# Substitutions in a nanobody designed against an HPr domain-containing protein

The target is an HPr domain-containing protein from Bacillota: MRTTKYIYLNPSDVQNFVHAAEHCDFDIDIANDRYGRYVVDAKSFLGVMGLDLRGRLAVSYNGYDEAFEQFLNSRQMAV

The starting nanobody, numbered sequentially like the target: QVQLVESGGGLVQAGDSLRVSCAGSGFTSSIIFLGWFRQAPGKEREFVASITSGGIIKYADSVRGRFTISRDNAESMMYLQMNSLKPEDTAVYYCAAADIRNRGASGWEELDYWGQGTQVTVSS

Predicted structure:
């Protein structure tokens, strides 16, 4: 079952995000929510740094990793 | 092939401006990422600003609005214009670059090319 979480990242957080994603044994996709279809491998630092990080990001994956979930929770928008 | 040399560092007063430069031999079409990083004494190296071959520019929150990254591909130069400098901007500033073939990089420490650094000191 595929999960989608919405987060915000500033550029200084990107390395920590990629490291958290890298420890998962499943693929993780990330995209800027506004641009919809341009999906990047969350395990690639250069890929994520190539995204427009302004605004909400959609993180999609099929799997569960406790540390990754905790990272995503710390970056959720409080609206 | 690719060598990076920073210059333009110096001692300035808080509130001053300074421009540091990164001279690159071989800013070729294979270089897809250029960035500025800095390291203050006793601290870890940190991200400052970046520009990709696709024109995507990013800044660390601590410098956004004060620093401007730019590049001149014809001259193989990258610049960081630093305005409204603060004592906390004191650091060695490094330029770095990554090749399109760097598929395994999970962080900035794994970028392909690094300069030697240029010292920027901001006195209060």
């Amino acid at each position: 079952m595929r999960t989608t979480k919405y987060i915000y990242l500033n550029p200084s957080d990107v390395q920590n995000f990629v490291h958290a994603a890298e420890h998962c044994d499943f693929d993780i996709d990330i995209a800027n929510d506004r641009y919809g279809r341009y999906v990047v491998d969350a395990k690639s630092f250069l890929g994520v740094m190539g995204l427009d990080l302004r605004g909400r990001l959609a993180v999609s994956y099929n799997g569960y990793d406790e540390a990754f979930e905790q990272f995503l929770n710390s970056r959720q928008m409080a609206v | 092939q690719v060598q990076l040399v920073e210059s333009g560092g110096g001692l300035v007063q808080a509130g001053d401006s300074l421009r540091v430069s990164c001279a690159g031999s071989g800013f070729t079409s294979s270089i897809i990422f250029l960035g500025w990083f800095r390291q203050a004494p006793g601290k870890e190296r940190e991200f400052v600003a970046s520009i990709t071959s696709g024109g995507i520019i990013k800044y660390a929150d601590s410098v956004r609005g004060r620093f401007t990254i730019s590049r001149d591909n014809a001259e193989s130069m990258m610049y960081l214009q630093m305005n409204s400098l603060k004592p906390e901007d004191t650091a060695v500033y490094y330029c770095a670059a990554a090749d399109i073939r760097n598929r395994g990089a999970s962080g900035w420490e794994e970028l392909d090319y690094w300069g030697q650094g240029t010292q920027v000191t901001v006195s209060s």

Every structure and every effect described here is computed rather than measured.

## Trial 1: A98Y

The A98Y variant shows much poorer predicted binding. In CDR3 of the binder, A98 rests against target L46, whereas with tyrosine there the complex cannot be modelled reliably. A space that suits a methyl group probably has no room for an aromatic ring.

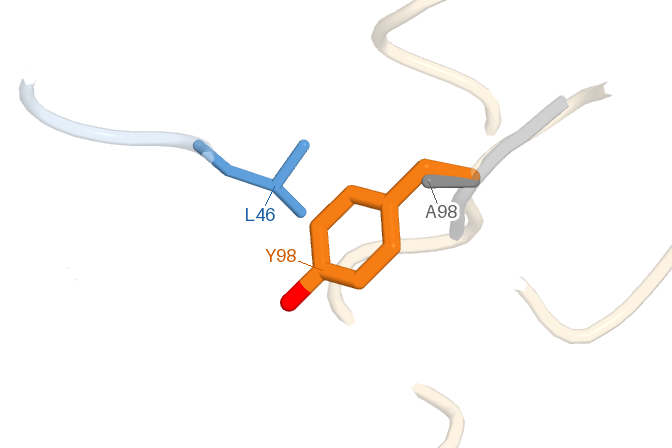
A98Y laid onto the parent's pose beside target L46, with the old side chain gray, the new one orange and the target blue. In every panel, a dashed line is a polar contact in that particular model; only those that persist from model to model count as bonds in the text.

## Trial 2: I32Q/Y59K/D99I/E109Q

I32Q/Y59K/D99I/E109Q is predicted to weaken binding to the target greatly. In the parent sequence, I32 and D99 graze target L46, Y59 grazes target P11, and E109 hydrogen-bonds to target Q15. The variant has no dependable pose, and no single substitution can be blamed.

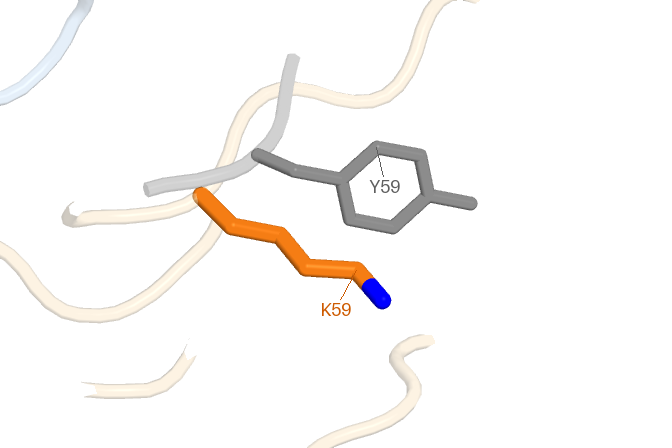
Y59K, with no target residue near enough to draw.

## Trial 3: S50D/K58G/Y59S/S106Y

The predicted effect of S50D/K58G/Y59S/S106Y on binding, judged against the parent sequence, is a large reduction. Glycine removes the K58 side chain, which lies against target P11, M49 and L53 and hydrogen-bonds to the target backbone. S50D puts a charge beside the target's nonpolar M49, and S106Y adds bulk near its H19. Any of these could contribute, but the model finds no convincing arrangement to inspect.

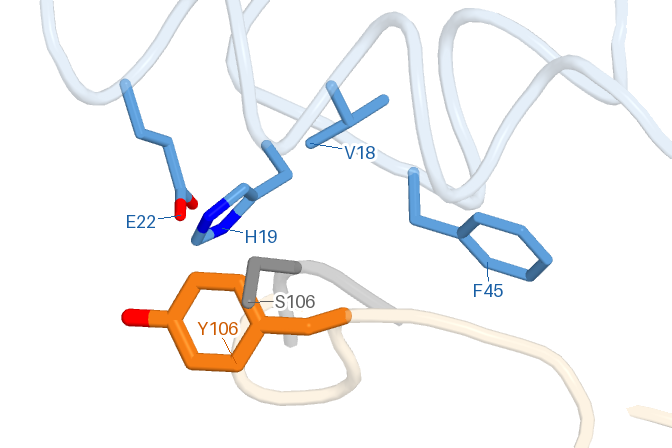
S106Y with target V18, H19, E22 and F45.

## Trial 4: T52N/G54R

What T52N/G54R does to predicted binding is strengthen it. In CDR2, a light touch of T52 on target M49 becomes a light touch of N52 on target G50. Binder G54 has no lasting contact, but arginine there reaches target Y38 and hydrogen-bonds to the backbone of target G50.

Arginine's flat, charged end suits both aromatic rings and carbonyl oxygens. These additions plausibly outweigh binder F33's lost contact with target M49, though neither substitution is tested alone. This variant becomes the parent sequence.

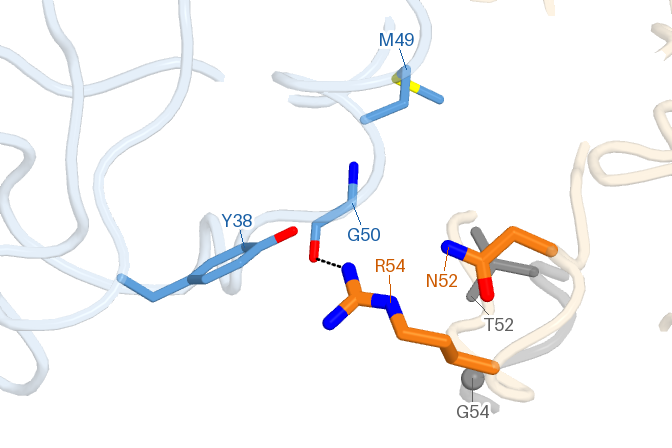
T52N/G54R with target Y38, M49 and G50.

## Trial 5: R103G/G107V

Owing to R103G/G107V, the modelled complex weakens. In CDR3, the backbone hydrogen bond from R103 to target S44 disappears, while V107 presses against target H19, which glycine only brushes. Binder F33 and S106 also gain contacts with target F45. The gains evidently do not compensate, perhaps because moving a glycine changes the shape the loop prefers.

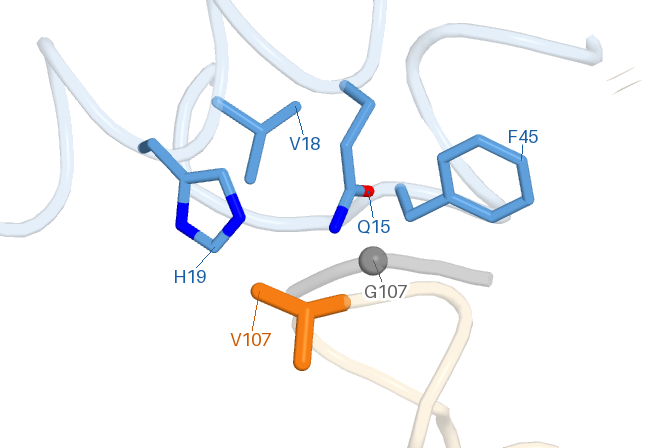
G107V with target Q15, V18, H19 and F45.

## Trial 6: K58N

The K58N variant shows better predicted binding. The CDR2 lysine hydrogen-bonds to the backbone of target M49 and L51. Asparagine keeps both bonds and adds one to the backbone of target L53, while giving up the packing against M49. Binder F33 regains that methionine, and binder I56 settles against target G50 and L51.

An amide both donates and accepts hydrogen bonds, which probably suits this exposed backbone better than lysine, a donor only. K58N joins the parent sequence.

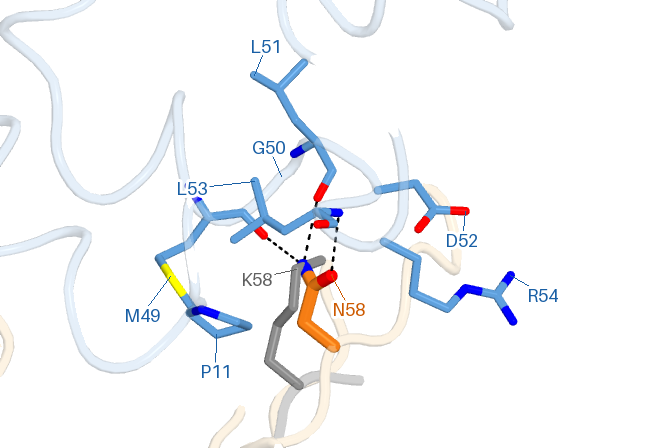
K58N with target P11 and the stretch from M49 to R54.

## Trial 7: L34M/W108F

L34M/W108F leaves predicted binding to the target essentially unchanged. Binder position 34 makes no lasting contact as either residue. In CDR3, F108 keeps tryptophan's backbone hydrogen bond to target Q15 and its packing against target F45, and also reaches target M49. The smaller ring appears sufficient, but the pair is not carried forward.

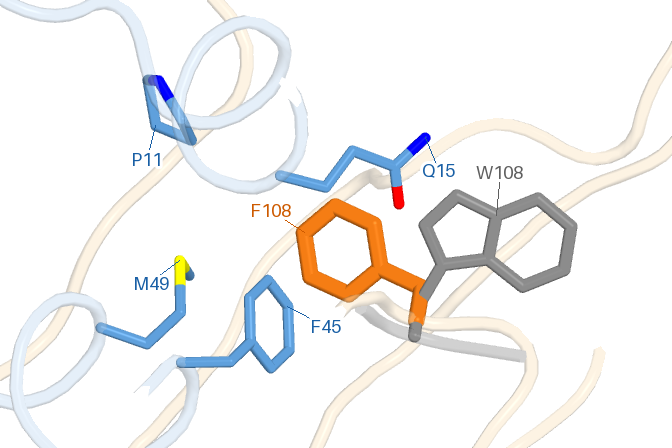
W108F with target P11, Q15, F45 and M49.

## Trial 8: F33I

The effect of F33I on predicted binding is a large reduction. In CDR1, isoleucine still meets target L46 and M49, as phenylalanine does. Elsewhere, binder R54 and S106 lose hydrogen bonds to target G50 and E22, although binder N52 gains one to G50. The contacts explain the size of the loss poorly; a flat ring may fill this hydrophobic site better than a branched chain.

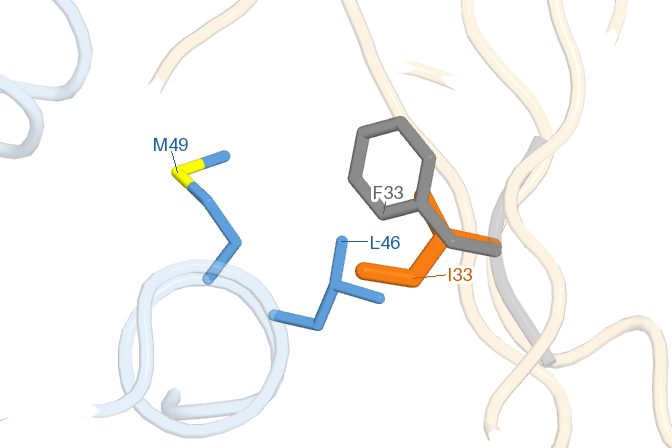
F33I with target L46 and M49.

## Trial 9: I32V/A98L/A105Y/G107L

What I32V/A98L/A105Y/G107L does to predicted binding is weaken it severely. Three small CDR3 residues grow at once: A98 beside target L46, A105 with its backbone bonded to that of target F45, and G107 beside target Q15 and F45. Crowding is a reasonable guess, but no trustworthy pose emerges to confirm it.

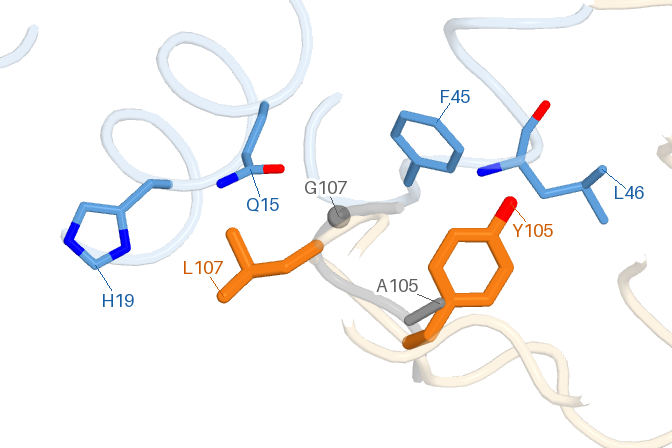
A105Y/G107L with target Q15, H19, F45 and L46.

## Trial 10: S50A/A105S/G107S/L111S

Owing to S50A/A105S/G107S/L111S, the predicted complex weakens drastically, and the binder's placement becomes uncertain. L111S removes a leucine that lies against target F45, and the other two new serines bring hydroxyls near the same ring. Even small side chains may be unwelcome here when polar, though the four changes cannot be separated.

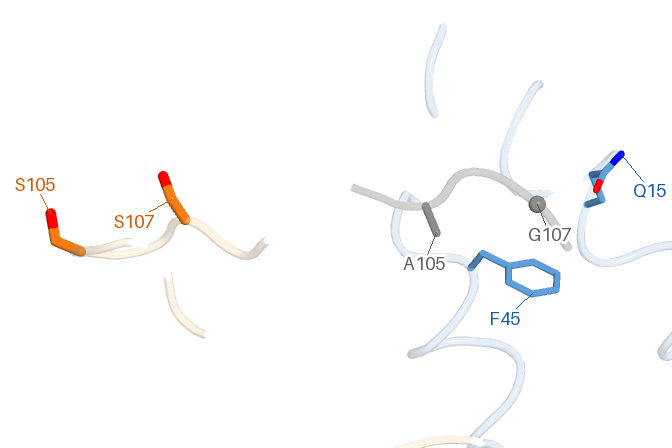
A105S/G107S laid onto the parent's pose, with target Q15 and F45.

## Trial 11: A98L/S106A

The A98L/S106A variant shows far poorer predicted binding. L98 still contacts target L46. S106 hydrogen-bonds to target E22 and, through its backbone, to target H19, whereas alanine makes neither bond and only skims H19 and F45. Binder R54 also loses its bond to target G50. Bulk at 98, the lost bonds, or both may be responsible.

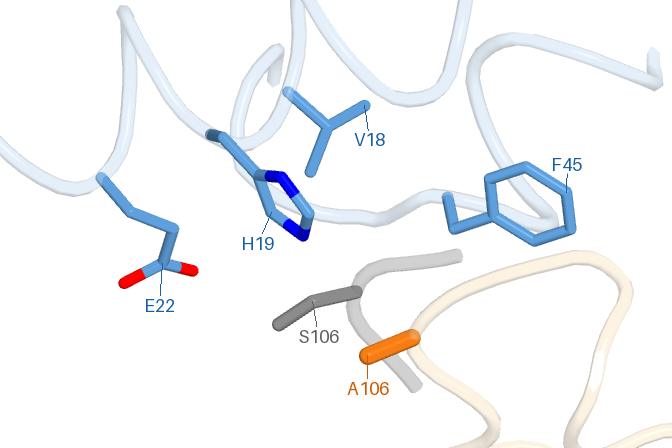
S106A with target V18, H19, E22 and F45.

## Trial 12: I31F/L34M

I31F/L34M leaves predicted binding about where it was. Neither CDR1 position holds a contact with the target before or after, which probably explains the tolerance. Neighboring I32 moves into closer contact with target L46, without evident benefit, and the parent sequence stays.

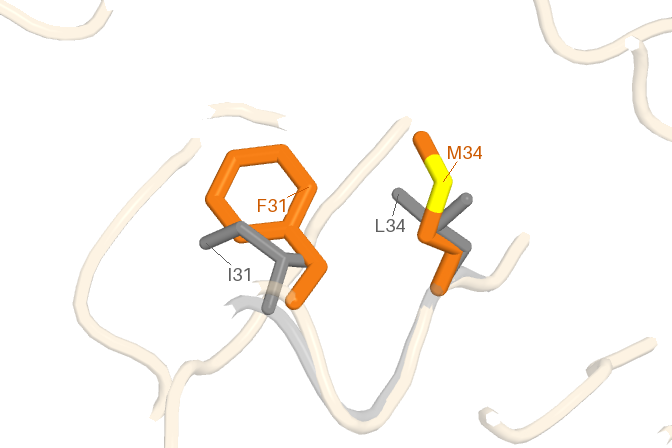
I31F/L34M, with no target residue near enough to draw.

## Trial 13: A98I/A105T

Judged against the parent sequence, the predicted effect of A98I/A105T is a steep reduction in binding. I98 keeps the contact with target L46, and T105 keeps the backbone bond to target F45, but binder S106 loses its bond to target E22. Both new residues branch next to the backbone and may strain CDR3 in ways these contacts do not reveal.

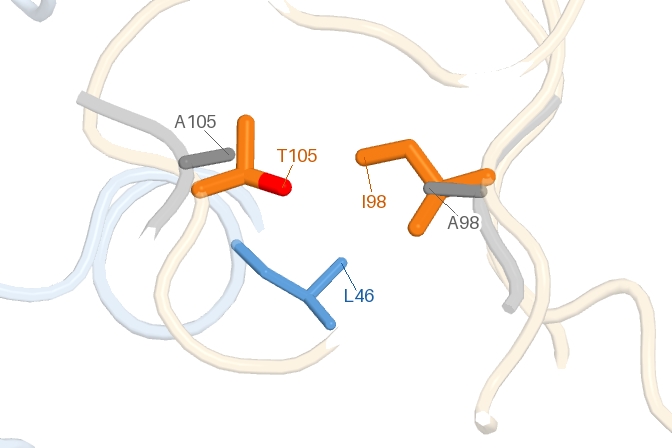
A98I/A105T with target L46.

## Trial 14: I32P/F33I/A105L/G107T

What I32P/F33I/A105L/G107T does to predicted binding is weaken it sharply, leaving no credible pose. The set includes F33I, already very costly alone, so it says little about proline near target L46 or larger CDR3 residues near target F45.

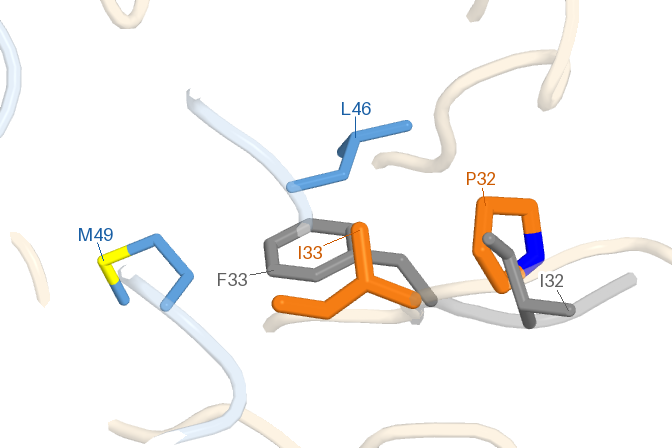
I32P/F33I with target L46 and M49.

## Trial 15: S53P

Owing to S53P, the modelled complex weakens. Neither serine nor proline at this CDR2 position holds a target contact, yet its neighbors change: binder R54 loses its hydrogen bond to target G50, binder N52 gains one, and I56 leaves target L51. Proline restricts the backbone, so it probably acts indirectly by reshaping the loop.

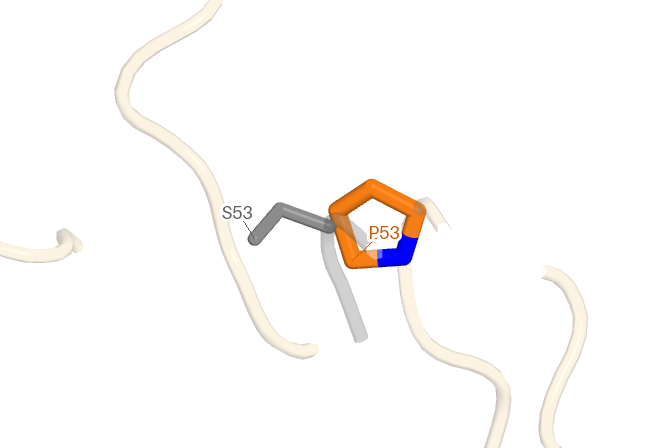
S53P, with no target residue near enough to draw.

## Trial 16: G107P

The G107P variant shows much poorer predicted binding. Proline packs against target Q15 and F45, which glycine only brushes, but its CDR3 neighbors lose hydrogen bonds: S106 to target E22, and the W108 backbone to target Q15. As with valine in trial 5, closer contact brings no benefit, suggesting that the loop needs glycine's small size or backbone freedom.

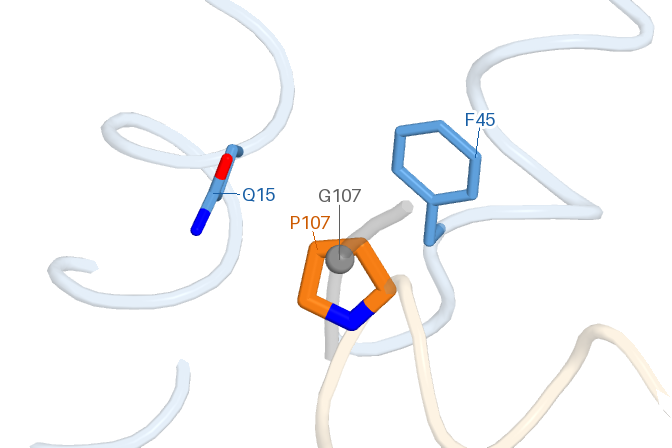
G107P with target Q15 and F45.

## Trial 17: R54I/I56T/N102F/G107I

R54I/I56T/N102F/G107I is predicted to weaken binding to the target greatly, and the docking becomes unreliable. The binder loses the arginine that reaches target Y38 and the isoleucine lying along target G50, L51 and D52. It also gains bulk near target L46 and F45. Each change is a plausible cause.

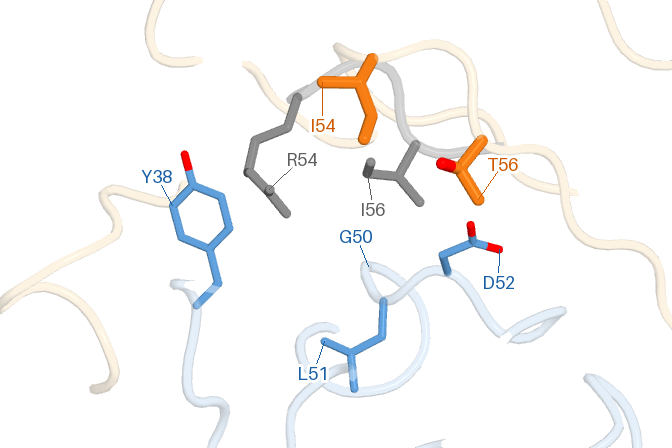
R54I/I56T with target Y38, G50, L51 and D52.

## Trial 18: S30D/S106R/W108F/E109D

The predicted effect of S30D/S106R/W108F/E109D on binding is an improvement. F108 lies against target F45 and now M49, but lacks the backbone bond to target Q15. R106 trades serine's hydrogen bonds for glancing contacts with target Q15, E22 and F45. Neither D30 nor D109 holds a target contact. Binder I32 gains packing against target L46 as A98 loses it.

Arginine may benefit from the negative charge of target E22, although no salt bridge is modelled. The contacts do not clearly explain the gain, and W108F was neutral when paired with L34M. All four substitutions are kept.

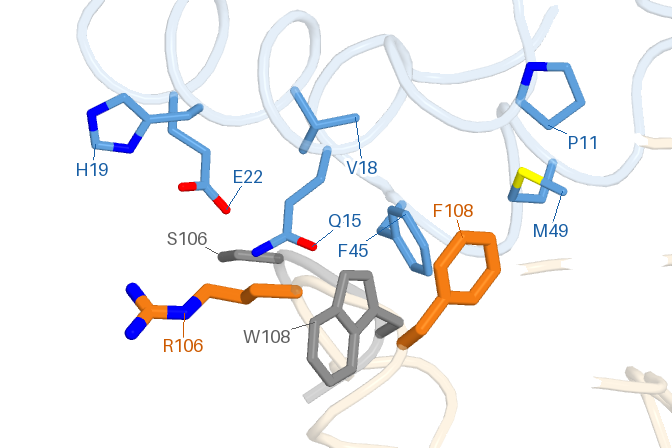
S106R/W108F with target Q15, H19, E22, F45 and M49.

## What the predictions favor

The best design combines T52N/G54R, K58N and S30D/S106R/W108F/E109D, and its predicted binding is far better than that of the starting nanobody.

Its sequence is: QVQLVESGGGLVQAGDSLRVSCAGSGFTSDIIFLGWFRQAPGKEREFVASINSRGIINYADSVRGRFTISRDNAESMMYLQMNSLKPEDTAVYYCAAADIRNRGARGFDELDYWGQGTQVTVSS

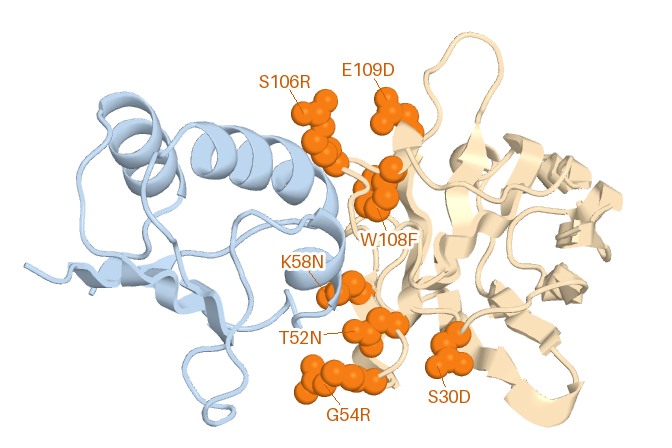
The final complex, with the target pale blue, the binder pale orange and side chains that differ from the start as orange spheres.

The predictions favor hydrophobic cover for target F45, L46, M49 and P11, supplied by binder I32, F33, F47, F108 and L111. Position 33 prefers its aromatic ring to isoleucine, while 108 accommodates phenylalanine or tryptophan.

Along the target backbone from M49 to L53, they favor short amides that can hydrogen-bond, above all binder N58, supported by N52. Binder I56 packs alongside, and binder R54 reaches target Y38. The serine hydrogen bonds at binder position 106 prove dispensable, as the best design has arginine there.

The predictions favor keeping A98, A105 and G107 in CDR3. Every variant that enlarges one of them fares worse, although only A98Y and G107P isolate the effect. Proline at binder position 53 or 107 is best avoided, as is adding bulk simply to gain contact at the expense of loop shape.